The target is a SnoaL-like domain-containing protein from Streptosporangiales.

Target sequence: MKEHMMSREVAKEPRDLSRLFFERVNAGDVGGVVELFEPDAVSRFPDGTLAVGHDQLRAAFEELVASGVEFSAVDDRPSLVNGDLAMTSRHLPIGDVPVEVARRQADGSWRWVLDWANVLTS

Starting antibody Fv, numbered sequentially along each chain: VH: EVQLVESGGGLVKPGGSLRLSCAASGFTFSMQRMSWVRQTPEKRLEWVATITADGKPEYFPDSVQGRFTISRDNAKNSLYLQMNSLRAEDTAVYYCARIFLWSSILIIRSWGQGTTVTVSS VL: DIVMTQTPLSLSVTPGQPASISCKSSQSLVQSNGVTNLNWYLQKPGQSPQLLIYLVSKRLSGVPDRFSGSGSGTDFTLKISRVEAEDVGVYYCLQMTLDSMTFGGGTKVEIK

The predicted pose of the binder on its target:
């Protein structure tokens, strides 16, 4: 019974992913941020650098949390959903437009599999 | 616990060469954009060079173009600056700098202690 | 090439009094996405520079709230509401993009 008190909220809808991301970044919960991604997920940073898989994503998010930089949560645009795949996106206050692909997991939760951090950069 | 430790500075005559090194620890070096920044005796700060995480050199200012080369060895967590055809105006403290880039936010987040280069007859 | 001009070149301040440092760029620093990467650094005696303010006005975590940044376009200001002995050193503004990085000439702050 005590084990159930330690579980993290899962993303029940695709739009929950960004809310949980910003909440966990602001709380310093790097492990919780990494759990929003599939183990083999790929992120492309604004400088073209790729982070492939949880180990590289963890390193990037450790630096993000340690930076002392604050990020504001924003509402997602309506997700595009087709079966077990969804596209998520939002306008960040600093002008960036991230676009991600999420996949439904066996437990019904959602995780990101692809992340293009700002589609407005060439 | 981020540490950036520069070495390789010293006294060199005009026209000479030096190779600076920076040993990095406390972060995932292979994922970070890195720079060299120098401080002249007059306390002016000047950008010298930047290199991407995967080792692509970026813009050099005109003052060092063609004379300086930036490189890195991600397996050794090391950043390098090869300085050739040194001039008196290259006399400075040279800092290794870690560049934080996230979204559109761009800052120099970490600086080393610096290594002194003196170019003098 | 962007030129960053800081004034004054030096300040001598009575402890507890305010200080203000100006930084002007030769062209607008507003990028196409609306972002302005204008940062402020302090170099204390015998130390390497340290970041105080990023994105014109945001304090880095742990920086005292007596430091504030403001400005837009080409004109930027760092204010210290009450100067303390630990605030002595040289202050630099920095404009930054992926392929350009220009420091102001520095402002030395001393206690008189």

All structures and binding effects here are computed predictions, not measurements.

## Mutant 1

Q: Would VH S103L + VL L60T be a gain or a loss for binding?

A: A predicted loss against the baseline, the best design so far. In CDR-H3, VH L103 trades serine's hydrogen bond to target D96 for packing that includes target F71, L92 and I94. In CDR-L2, the shorter VL T60 lets go of target G68. Backbone hydrogen bonds to target S67 and E70 also disappear, so loosening along that stretch may outweigh the new packing.

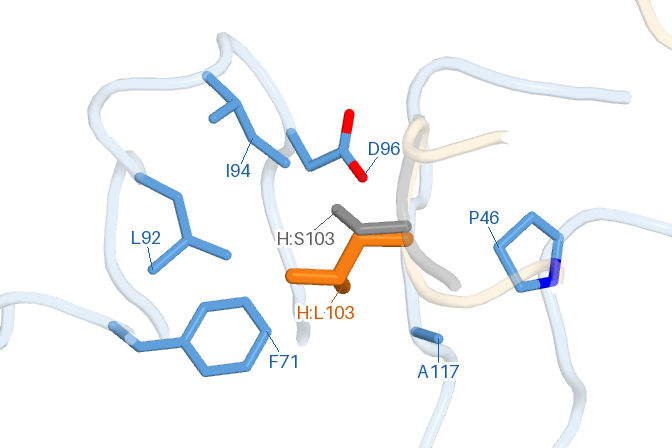
VH S103L near target F71, L92, I94 and D96, with the old side chain gray, the new one orange and target residues blue. Only one of the repeated predictions is pictured each time, with dashes for its possible hydrogen bonds; some don't hold up in repeat predictions, and the text doesn't count them.

## Mutant 2

Q: What would you expect VH F100K + VH S103L to do to binding strength?

A: Probably weaken it greatly, and no reliable pose emerges. In the baseline, VH F100 of CDR-H3 lies against target E63, L64 and S67. VH S103L kept a pose in mutant 1, so suspicion falls on replacing this ring with a charged, flexible lysine.

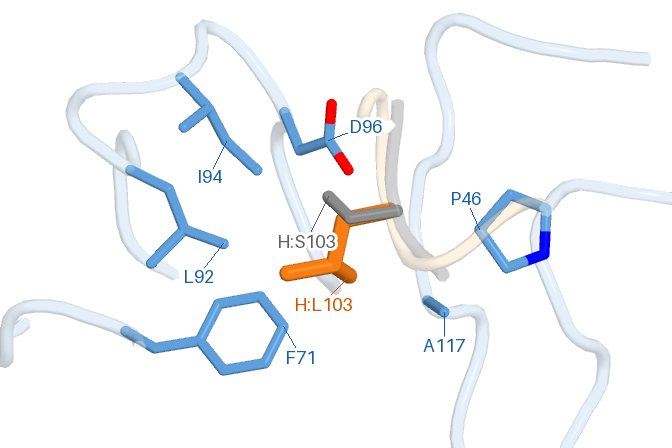
VH S103L with target P46, F71, L92, I94 and D96.

## Mutant 3

Q: Is VH S104G + VL Y54M a gain, a loss or neutral?

A: Neutral, by prediction, so the baseline stays. Glycine gives up the hydrogen bonds from VH S104 to target D96. Framework residue VL Y54 touched target V69 and bonded to the E70 backbone, whereas methionine rests on target S67 and G68. These hydrogen bonds seem dispensable here.

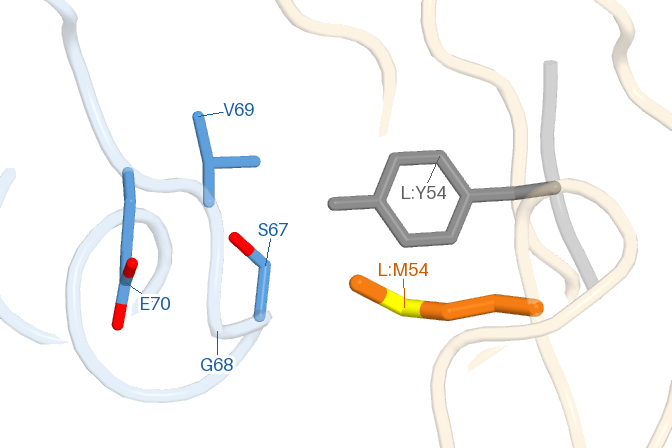
VL Y54M beside target S67, G68, V69 and E70.

## Mutant 4

Q: Should VH R33K + VH R109H bind worse than the baseline?

A: No, it is predicted to bind about the same and is not carried forward. In CDR-H1, VH K33 loses arginine's salt bridge to target D47. VH H109 still touches target S67 but no longer bonds to its backbone. Perhaps water competes for these polar groups, making such links worth little.

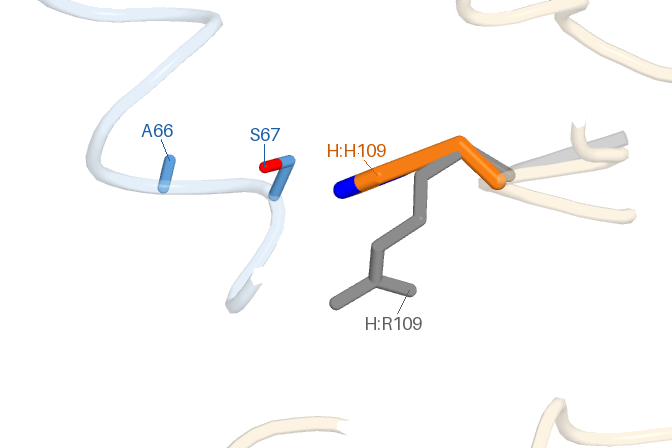
VH R109H beside target A66 and S67.

## Mutant 5

Q: Does VH Q32H + VH S103K favour binding or disfavour it?

A: The prediction disfavours it. VH H32 keeps the hydrogen bond to target E63 and adds packing. VH K103 leaves target D96, lies along L92 and I94, and bonds to the A117 backbone. Meanwhile VH W102 loses target F45 and VH I105 loses target V69, which may be the greater cost.

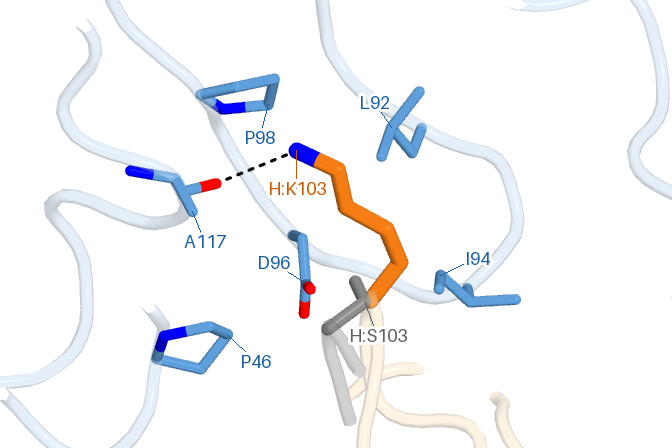
VH S103K among target L92, I94, D96 and A117.

## Mutant 6

Q: How would VH F27E + VH S30W + VH L101Y + VL V35I change the interaction?

A: It is predicted to strengthen it, and this becomes the baseline. VH S30 had no stable contact, but tryptophan covers target T49, L50, A51 and Q56. VH Y101 extends leucine's contact with target D47 to P46, and CDR-H2 now engages D47 too. VL 35 stays on target I94, and VH 27 remains out of contact. The larger buried surface plausibly helps, though no edit is isolated.

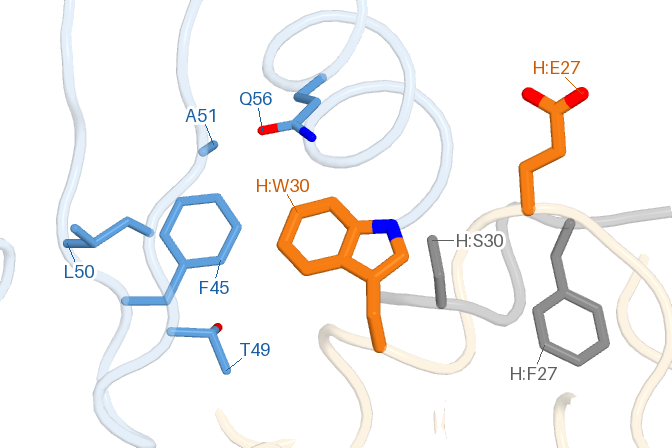
VH S30W and VH F27E, with target F45, T49, L50, A51 and Q56.

## Mutant 7

Q: Would VH T28V + VH I105N be a gain or a loss?

A: A predicted loss. Valine at VH 28 touches target A59 as threonine did. VH 105 only grazes the target either way, moving from V69 and F71 to V69 and I94. These small shifts explain little, but VH R33, T52 and A53 all lose contacts with target D47.

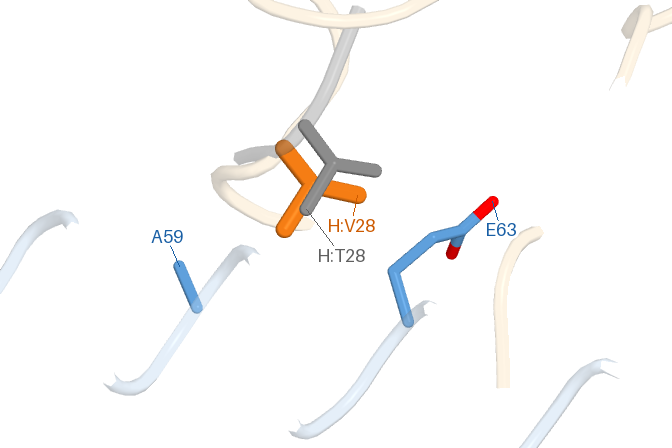
VH T28V beside target A59 and E63.

## Mutant 8

Q: What would you expect from VH Q32F + VH S103E?

A: Probably stronger binding, and both edits join the baseline. VH Q32 was only brushing target E63, while phenylalanine packs against it. VH E103 adds target L92 to serine's contacts with F71 and I94, and VH W30 reaches target F45. The extra packing apparently outweighs placing glutamate near the like charge of target D96.

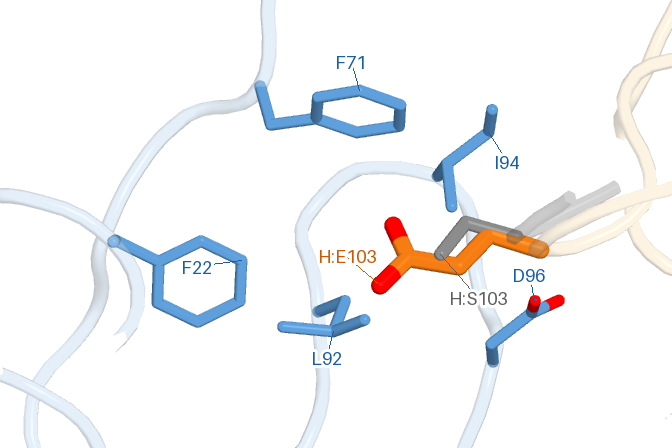
VH S103E among target F22, F71, L92, I94 and D96.

## Mutant 9

Q: Is VH M31F + VH W102F a gain, a loss or neutral?

A: A predicted gain, and the new baseline. VH F31 keeps methionine's contacts with target F45, A60 and E63 and adds L64. VH F102 keeps tryptophan's contacts with target F45, P46, L64 and F71 and adds F21. Two phenyl rings seem to fit this hydrophobic patch well, even though VH R98 loses its salt bridge to target E63.

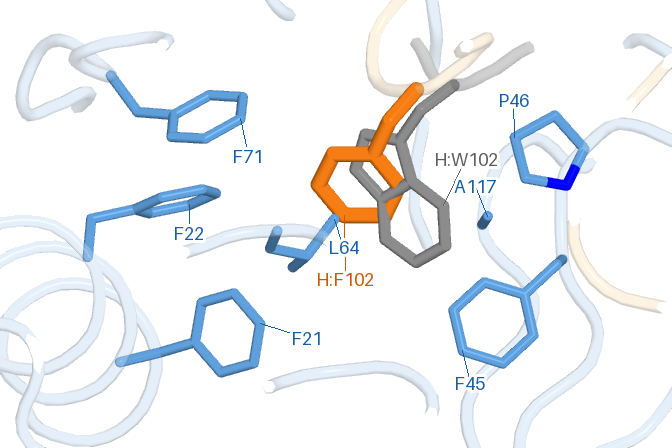
VH W102F among target F21, F45, P46, L64 and F71.

## Mutant 10

Q: Should VH T28D + VH F100Y bind worse than the baseline?

A: Yes, far worse in the prediction. VH T28 now hydrogen-bonds to target E63, and aspartate replaces that bond with a nearby like charge. VH Y100 keeps target L64 and S67 but exchanges F71 for E63. Repulsion, an awkward hydroxyl or both could be responsible.

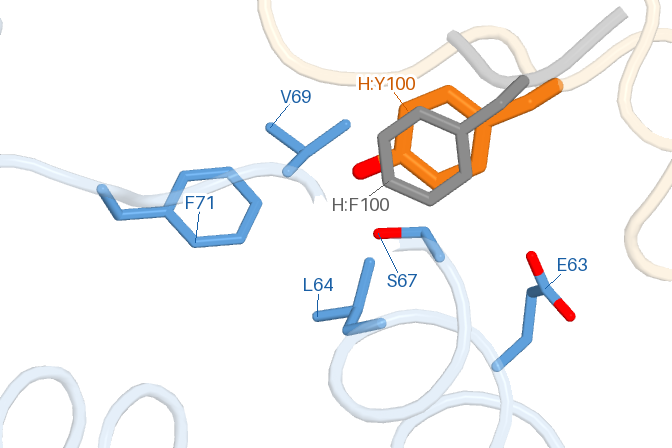
VH F100Y with target E63, L64, S67, V69 and F71.

## Mutant 11

Q: Does VH W30S + VH E103G + VH R109P + VL I35V favour binding or disfavour it?

A: The prediction strongly disfavours it, and the pose shifts. Serine at VH 30 loses tryptophan's hold on target F45, T49, A51 and A60. VH G103 trades packing on target F22 and L92 for a backbone bond to D96. VH P109 leaves target A66 and S67, and VL V35 only skims target I94. Shrinking these side chains together probably removes too much packing.

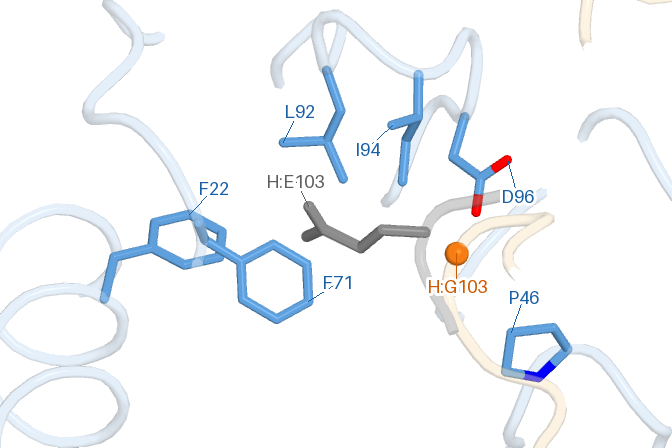
VH E103G with target F22, F71, L92 and D96.

## Mutant 12

Q: How would VH F32Q + VH D54N change the interaction?

A: It is predicted to weaken it greatly. Glutamine at VH 32 hardly reaches target E63, where the ring had packed. In CDR-H2, VH D54 lay on target D47 and G48, but asparagine just grazes G48. VH T28 and W30 lose contacts too, suggesting that the ring helps seat CDR-H1, though neither edit is tested alone.

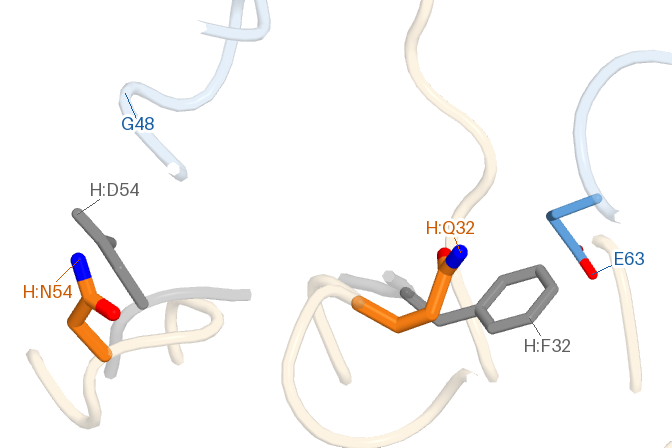
VH D54N and VH F32Q near target G48 and E63, with the old binder laid onto the new pose.

## Mutant 13

Q: Would VH E27F + VL S100Y be a gain or a loss?

A: A predicted gain, and both edits are kept. The restored VH F27 only brushes target E63, and VL 100 in CDR-L3 makes no stable contact before or after. The benefit may be indirect: VH T28 gains a backbone bond to target E63, and VH R98 regains its salt bridge there.

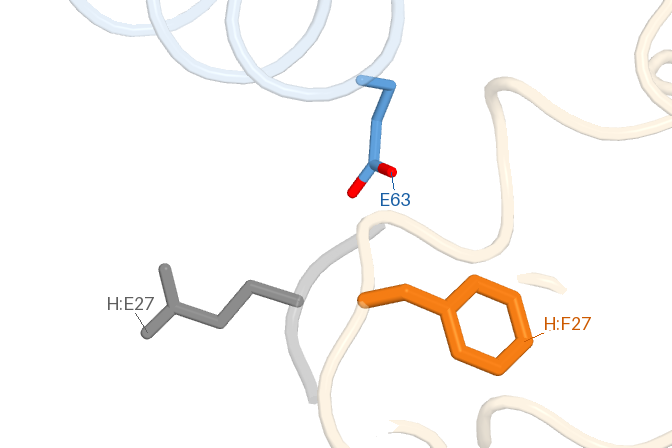
VH E27F near target E63, with the old binder laid onto the new pose.

## Mutant 14

Q: What would you expect VH F100V + VH L106Y to do to binding?

A: Probably weaken it greatly, with no trustworthy pose to inspect. In the baseline, VH F100 spans target L64, S67, V69 and F71, and VH L106 touches target I94. Valine may be too small for the first site, or tyrosine too bulky for the second.

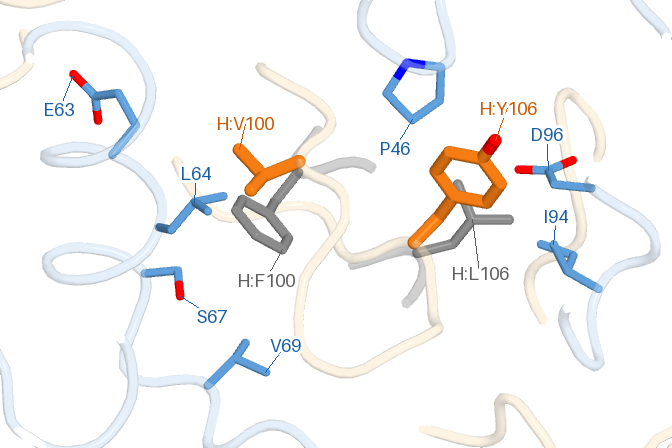
VH F100V and VH L106Y with target L64, S67, V69 and I94, the mutant laid onto the baseline's pose.

## What this target wants

The best design is mutant 13, predicted to bind far better than the start, with a confidently modelled interface: VH: EVQLVESGGGLVKPGGSLRLSCAASGFTFWFFRMSWVRQTPEKRLEWVATITADGKPEYFPDSVQGRFTISRDNAKNSLYLQMNSLRAEDTAVYYCARIFYFESILIIRSWGQGTTVTVSS VL: DIVMTQTPLSLSVTPGQPASISCKSSQSLVQSNGITNLNWYLQKPGQSPQLLIYLVSKRLSGVPDRFSGSGSGTDFTLKISRVEAEDVGVYYCLQMTLDYMTFGGGTKVEIK

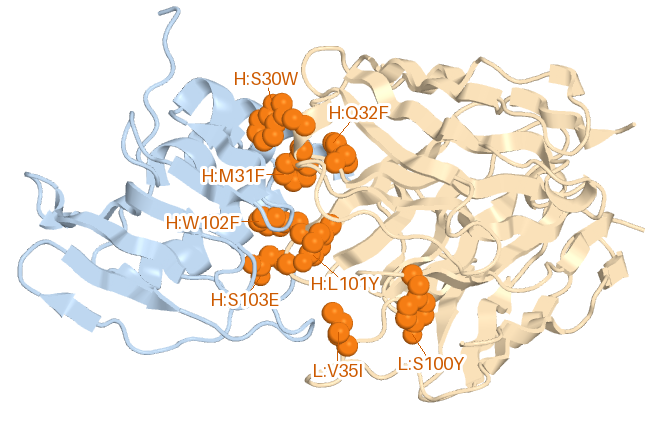
The final complex, with the target pale blue, the binder pale orange and side chains that differ from the start as orange spheres.

The predictions favour aromatic packing: VH W30 on target F45, T49 and A51; VH F31, F100 and F102 across the patch formed by target F21, F45, L64 and F71; VH F32 on target E63; and VH Y101 on target P46 and D47. Most edits came in groups, so individual credit is uncertain.

Polar partners surround this core. VH T28 and R98 bond to target E63, while VH R33, A53 and D54 hold target D47. VH E103 packs on target F22, F71 and L92 and, in the final model, forms a salt bridge with target R90. VL Y54, L60 and S61 line target G68 to E70, and VL I35 touches target P93.

The predictions argue against replacing VH F100, since every mutant that did so fares far worse. They also discourage an acid at VH 28 beside target E63, leucine or lysine at VH 103, and giving up the rings at VH 30 and 32.